The nanobody covers a surface of strand, helix and loop, where hydrophobic side chains lie among polar and charged ones, on the Pseudomonadota UPF0250 protein IMCC3088_1564. All structures and outcomes here are model predictions, untested by experiment.

Target: MSQPEPPKIEFPCDYPVKILGRQCDHFETTIFEIVETHAPGFDRAQISRKVSREGTFCSLTITITATGEPQLAAMHQALMDSGLVNMVI

Starting nanobody: EVQLVESGGGLVQPGGSLRLSCAASGFTISNYAMAWFRQAPGKEREGVSGITPFDGDTYYADSVKGRFTISSDNAKNTVYLQMNSLRPEDTAVYYCARVNGFRYYILSPSGVDYWGKGTLVTVSS

Here is the predicted structure of the unmutated complex.
Amino acid sequence: MSQPEPPKIEFPCDYPVKILGRQCDHFETTIFEIVETHAPGFDRAQISRKVSREGTFCSLTITITATGEPQLAAMHQALMDSGLVNMVI
Amino acid sequence: EVQLVESGGGLVQPGGSLRLSCAASGFTISNYAMAWFRQAPGKEREGVSGITPFDGDTYYADSVKGRFTISSDNAKNTVYLQMNSLRPEDTAVYYCARVNGFRYYILSPSGVDYWGKGTLVTVSS
Repeated sequence: MSQPEPPKIEFPCDYPVKILGRQCDHFETTIFEIVETHAPGFDRAQISRKVSREGTFCSLTITITATGEPQLAAMHQALMDSGLVNMVI
Repeated sequence: EVQLVESGGGLVQPGGSLRLSCAASGFTISNYAMAWFRQAPGKEREGVSGITPFDGDTYYADSVKGRFTISSDNAKNTVYLQMNSLRPEDTAVYYCARVNGFRYYILSPSGVDYWGKGTLVTVSS
């Protein structure tokens, strides 16, 4: 019996991107600029923000309209290149 | 040194339950995404369940939703997989994984930077 295929993303779709990084004065502003560049028009009212108990790390969940793997890959690279992001999920 | 040590595998009858544990050392799990993968003989390794222990968000492959539950105990630096209603097709080596490079899916093996040694789960009468 074959295993189920890994989940695939059908584009375009609403995609909740989770961004984890070190909390600093510029964290959210920098992330929002990068996300806007790669997924213009995301709904800023729908952003979920969580901060670690110590206040050291921040998790942002931003729902974007994902249009394809090249978009997601480029956005991932830009977020990692910012120097503020530990992980994009 | 990063280490992931799985335990809790074994032989169980269909419909049974097992709880897998993944003890992590050398890093803090709440700074990463953690996942369970599995590999049946002759098959590719596939994602089963994932968690971001920082905020407790969980992710599941469709084949295990409603049957498996992932959780973490951040104080013990440990991730768990509660497997209920087990089926013969769940037979596999189960691997704990640290995810540190995700393009667009937490259950993709391309994001894994450290794998555990694996623990065998056999579901057979």

Numbering runs sequentially along each chain, without an antibody scheme, and every mutation is in the binder. The starting nanobody, which the model cannot place reliably, is the first baseline.

The N31->V, F102->Y variant seems, by prediction, to bind more strongly than the baseline. A defined pose appears, with V31 in CDR1 against target F57 and Y102 in CDR3 against target A73 and H76. Both contacts plausibly bury nonpolar surface, though their contributions cannot be separated. This becomes the baseline.

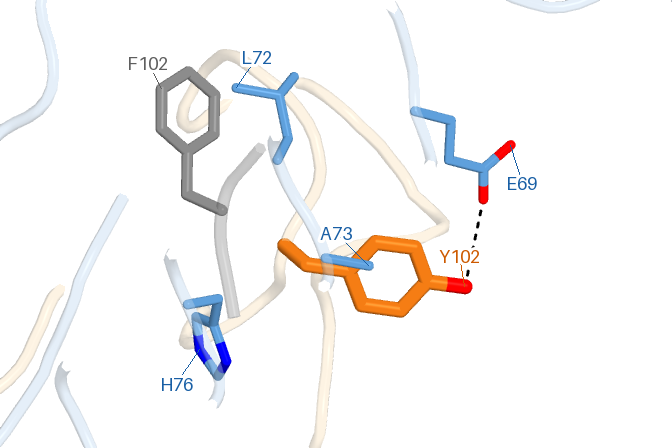
F102->Y near target E69, L72, A73 and H76, with the old binder overlaid on the new pose, the old side chain gray, the new one orange and target residues blue. Dashes in these pictures mark polar contacts in a single prediction; a bond that most other predictions lack is treated as absent in the text.

Consider Y104->R with Y105->W in CDR3. Predicted affinity is about unchanged. R104 keeps the contact and backbone hydrogen bond with target Y15 but lets go of target I9 and L72. W105 trades its backbone bond to target Y15 for contact with target P6 and P7. Gains and losses may cancel, and the baseline stays.

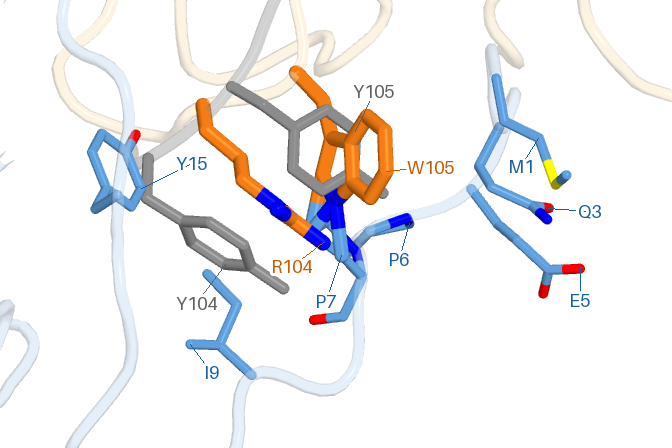
Y104->R and Y105->W with target M1, Q3, E5, P6, P7, I9 and Y15.

Our calculations indicate that V31->G, F54->L and Y105->W together favor complex formation. G31 gives up target F57 and makes a backbone hydrogen bond to target N86, while binder T28 takes over at F57 and binder Y32 meets N86. In CDR2, L54 occupies the same patch as phenylalanine: target L20, K50 to S52 and F57 to S59. W105 again reaches target P6 and P7, and binder N100 loses a hydrogen bond to target H76. Removing the valine side chain may let CDR1 settle closer, but no mutation is isolated. All three carry forward.

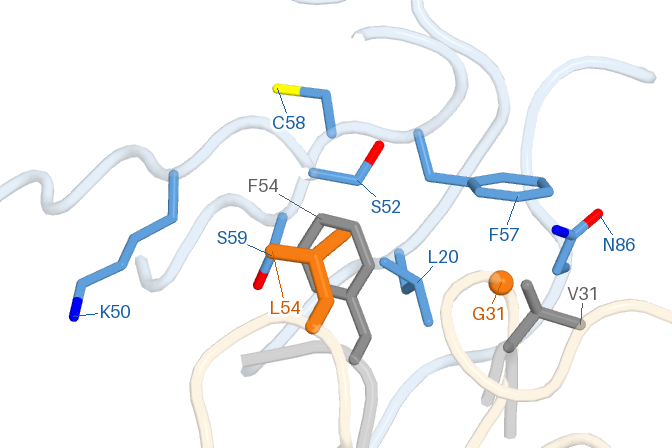
F54->L and V31->G with target L20, K50, S52, F57, C58, S59 and N86.

The S30->L, Y59->K variant appears to bind about as well as the baseline in the model. L30 in CDR1 turns a marginal contact into packing against target S52 and F57. In CDR2, Y59 only grazes target K18, and K59 finds no lasting partner. Binder N100 regains its bond to target H76, yet none of this brings a clear benefit, so neither mutation is kept.

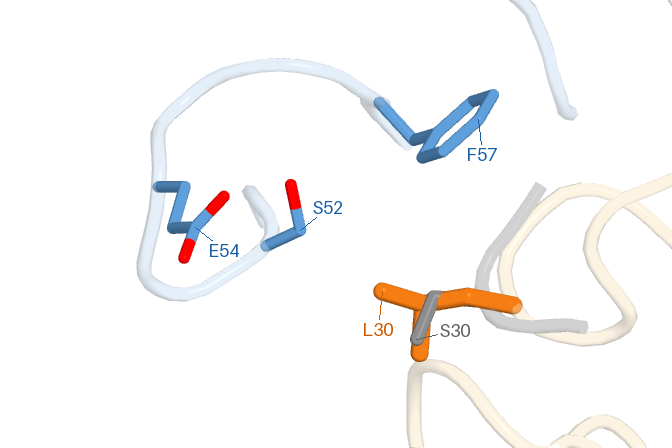
S30->L with target S52, E54 and F57.

Take Y32->K with G101->Y. Predicted affinity falls sharply, and the model no longer settles on a pose. In the baseline, Y32 rests against target N86, and G101 in CDR3 skims target H76 and M87 to I89. Losing the ring at 32 or constraining the loop at 101 could each be responsible. The baseline stands.

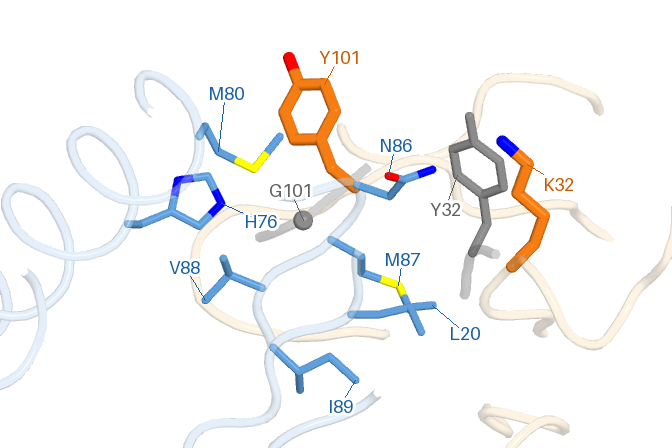
G101->Y and Y32->K with target L20, H76, M80 and N86 to I89.

Calculations indicate that Y32->F with G101->L disfavors the complex. F32 retains the contact with target N86, and L101 still only brushes target H76, V88 and I89. Leucine may cost the loop some freedom without burying much, or the tyrosine hydroxyl may matter; the contacts do not decide it. Both are dropped.

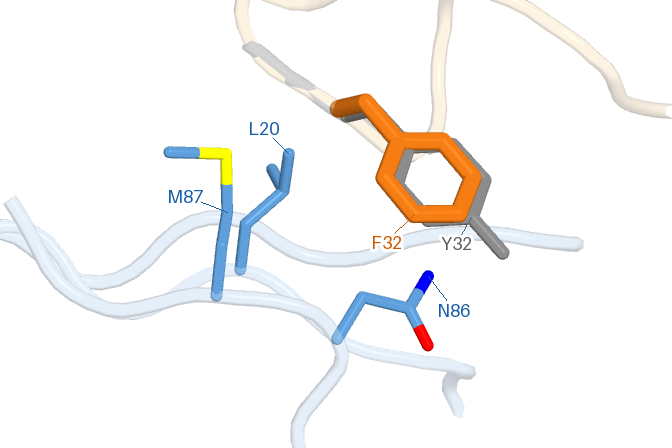
Y32->F with target L20, N86 and M87.

The L54->I, D55->T variant is predicted to bind less strongly than the baseline. I54 keeps all of leucine's neighbors. T55 still touches target K50 but cannot form aspartate's salt bridge to target K18, and binder R103 also loses its bridge to target E69. The missing charge pairs are a likely cause, and the baseline is retained.

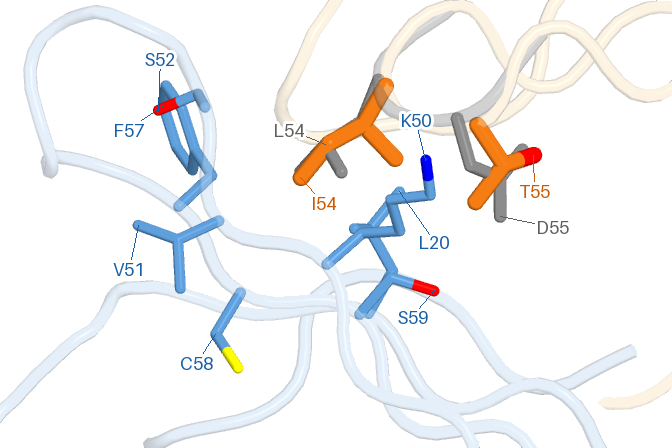
L54->I and D55->T with target L20, K50 to S52 and F57 to S59.

Consider L54->N with G101->N. Computed affinity is greatly lowered, and no reliable pose remains. Asparagine at 54 puts a polar amide where leucine covers target L20 and F57, probably a poor exchange, although the accompanying loss of glycine may contribute. Neither is kept.

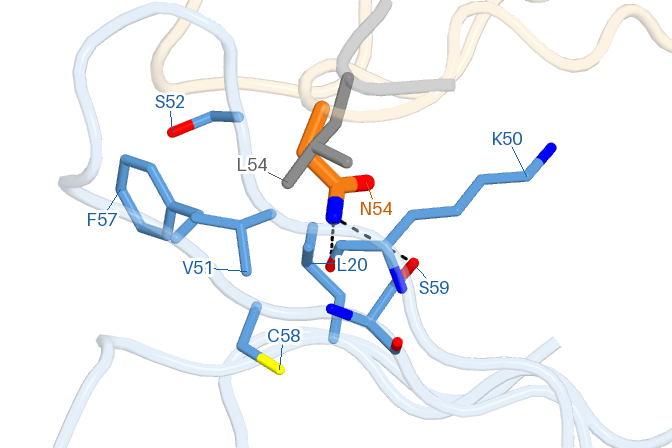
L54->N with target L20, K50 to S52 and F57 to S59.

Our calculations find L54->F, Y102->F and L107->S together roughly neutral. F54 covers nearly the same patch as leucine. Y102, by now only grazing target V88 and I89, gives way to a phenylalanine that nestles among target Y15, V17, L72, M75, H76 and V88 and pairs backbones with V88. S107 just reaches target P7, where leucine had no steady partner. Binder N100 gains backbone bonds too, but binder R103 loses target E69, D55 loses target K50, and W105 loses target P6. These losses may offset the gains, and the baseline stays.

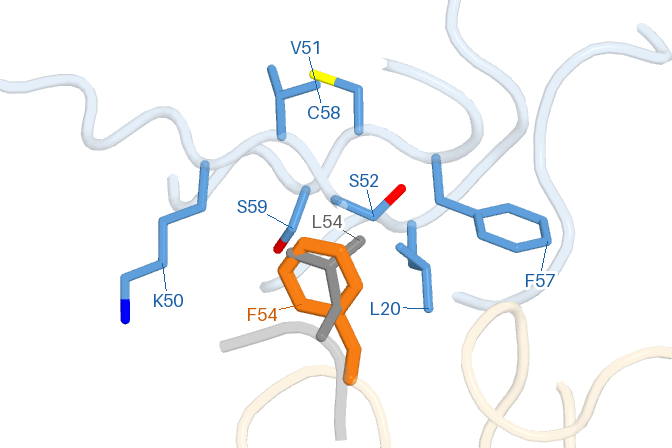
L54->F with target L20, K50 to S52 and F57 to S59.

The G31->L, Y104->W variant seems to bind more weakly in the model. L31 touches target F57 and N86 but lacks glycine's backbone bond to N86. W104 adds target L72 to its neighbors while losing the backbone bond to target Y15. Binder Y32 also leaves target N86, and binder L54 leaves target K50. Added bulk apparently fails to repay these losses, so the pair is discarded.

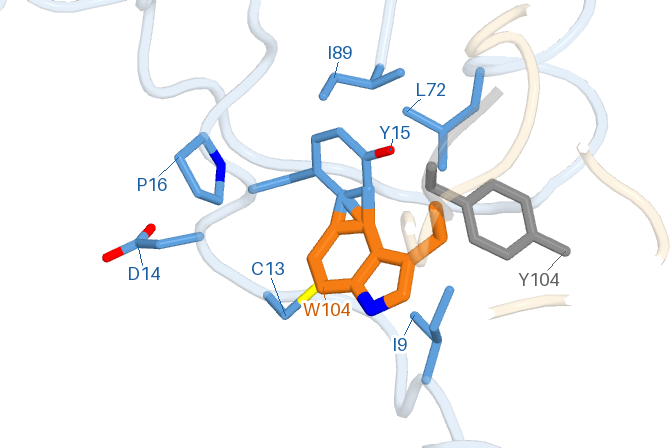
Y104->W with target I9, C13 to P16, L72 and I89.

With S30->T, predicted affinity is neither raised nor lowered. Threonine, like serine, only grazes target L20 and F57, so its extra methyl seems to find little use. Binder R103 loses its bridge to target E69 without evident cost. S30 stays.

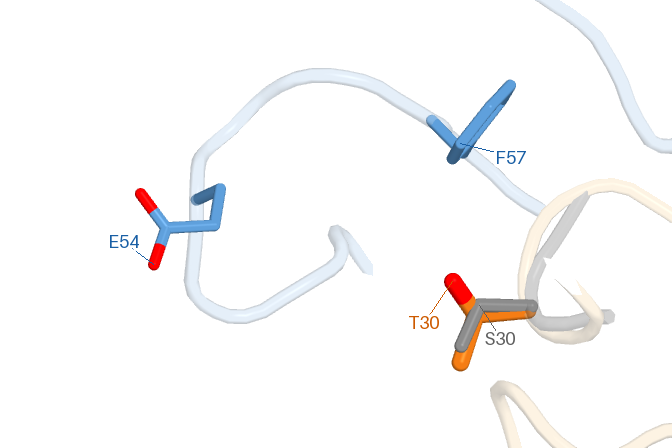
S30->T with target E54 and F57.

Calculations indicate that N100->T with Y104->R favors the complex. T100 lies only lightly against target N86 and M87. R104 leaves target Y15, keeps target I9 and takes over the salt bridge to target E69 from binder R103. Binder V99 and R103 now meet target M87, and binder G101 gains a backbone bond to target N86. CDR3 may be sitting better along this strand. Y104->R brought no gain in its earlier pairing, so threonine or the new context may matter. This becomes the baseline.

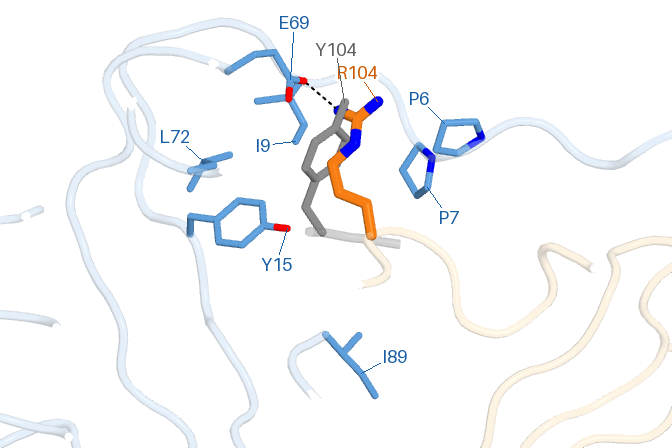
Y104->R with target P6, P7, I9, Y15, E69, L72 and I89.

The G101->S, I106->Y variant is expected to bind more strongly than the baseline. The pose shifts. S101 exchanges glycine's backbone bonds with target N86 and V88 for a hydrogen bond to target H76, and Y106 reaches target P6, whereas isoleucine only skimmed target I89. Binder T100 and Y102 now pair with the backbone of target V88, and binder R103 regains target E69. This strand-like pairing may outweigh the contacts lost with target C58, S59 and M87. Both mutations carry forward.

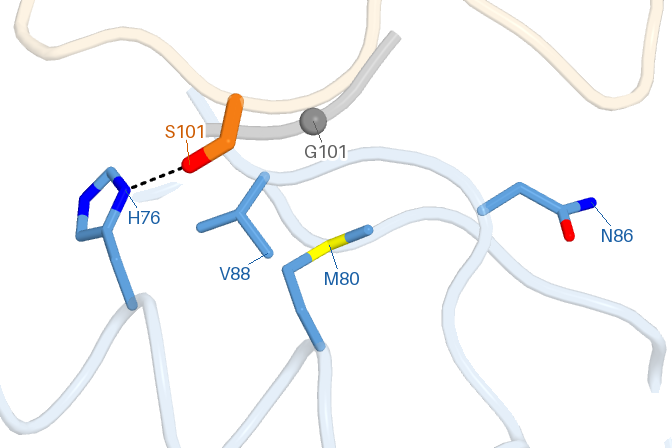
G101->S with target H76, M80, N86 and V88.

Consider T100->L with W105->L. Predicted affinity is lowered. L100 preserves the backbone bond to target V88 and adds contact with target M80, while position 105 moves from target I89 to target P7. Leucine offers less surface than tryptophan and favors strand geometry less than threonine, so either could be the cause. The baseline stands.

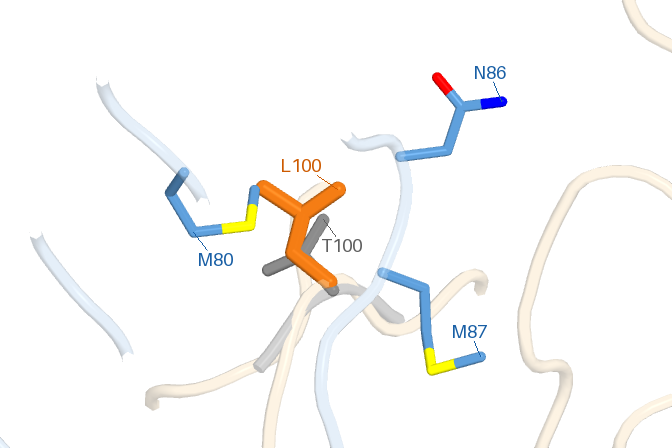
T100->L with target M80, N86 and M87.

Our calculations indicate that S101->W favors complex formation. The hydrogen bond to target H76 is replaced by an indole lying against that histidine, and this lone mutation earns the credit. Broad ring contact probably offers more than one small polar bond. The earlier losses with tyrosine, leucine and asparagine here each involved a second mutation and preceded the pose shift, so they do not establish that bulk is excluded. W101 joins the baseline.

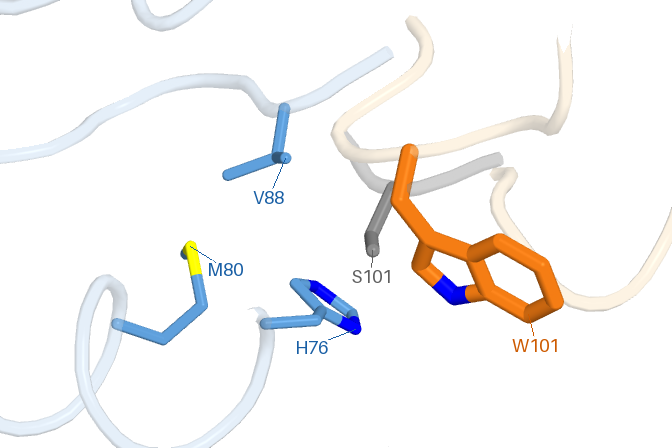
S101->W with target H76, M80 and V88.

The S30->L variant seems to bind about as strongly as the baseline, by prediction. Leucine again makes firmer contact with target F57 than serine, and again without clear gain, suggesting a peripheral position. It is not kept.

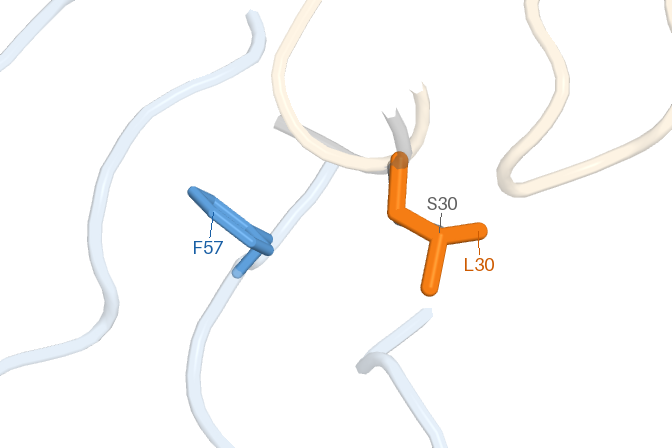
S30->L with target F57.

For L54->I, computed affinity is essentially unchanged. Isoleucine keeps leucine's contacts and adds target V51 and C58. This tolerance points toward D55->T as the cause of the earlier paired loss, although the baseline has since changed. L54 stays.

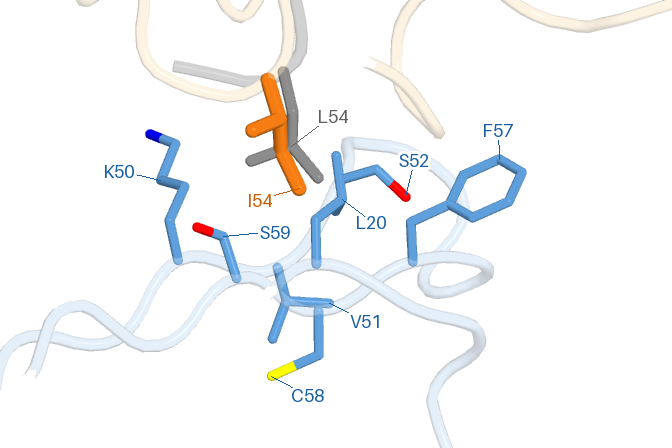
L54->I with target L20, K50 to S52 and F57 to S59.

The best design overall is the S101->W variant, which has a confidently modelled interface and far stronger predicted binding than the start. It carries N31->G, F54->L, N100->T, G101->W, F102->Y, Y104->R, Y105->W and I106->Y.

Final nanobody: EVQLVESGGGLVQPGGSLRLSCAASGFTISGYAMAWFRQAPGKEREGVSGITPLDGDTYYADSVKGRFTISSDNAKNTVYLQMNSLRPEDTAVYYCARVTWYRRWYLSPSGVDYWGKGTLVTVSS

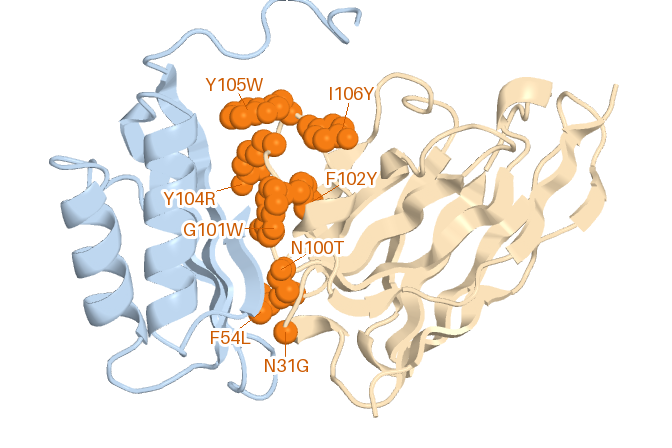
The whole final complex, with the target pale blue, the binder pale orange and side chains that differ from the start as orange spheres.

Against this target, the predictions favor a CDR3 that pairs with the backbone of target V88 through T100 and Y102, with a large aromatic at 101 against target H76. In the final model, binder R103 bridges to target E69, and binder W105 covers target I9, F11, Y15 and L72. Binder R104 hydrogen bonds to target Y15 and P16, despite the nearby like charge of target K18.

In CDR2, they favor a hydrophobic residue at 54 over target L20 and F57, with leucine, isoleucine and phenylalanine all accommodated, and aspartates at 55 and 57 to pair with target K18. In CDR1, they favor G31 and Y32 against target N86, with T28 beside target F57.

The changes to avoid, all inferred from paired mutations, are a polar residue at 54, loss of the charge at 55, lysine at 32, leucine at 31, and leucines together at 100 and 105. Enlarging position 30 brings no clear predicted benefit, a reminder that more contact alone need not improve a design.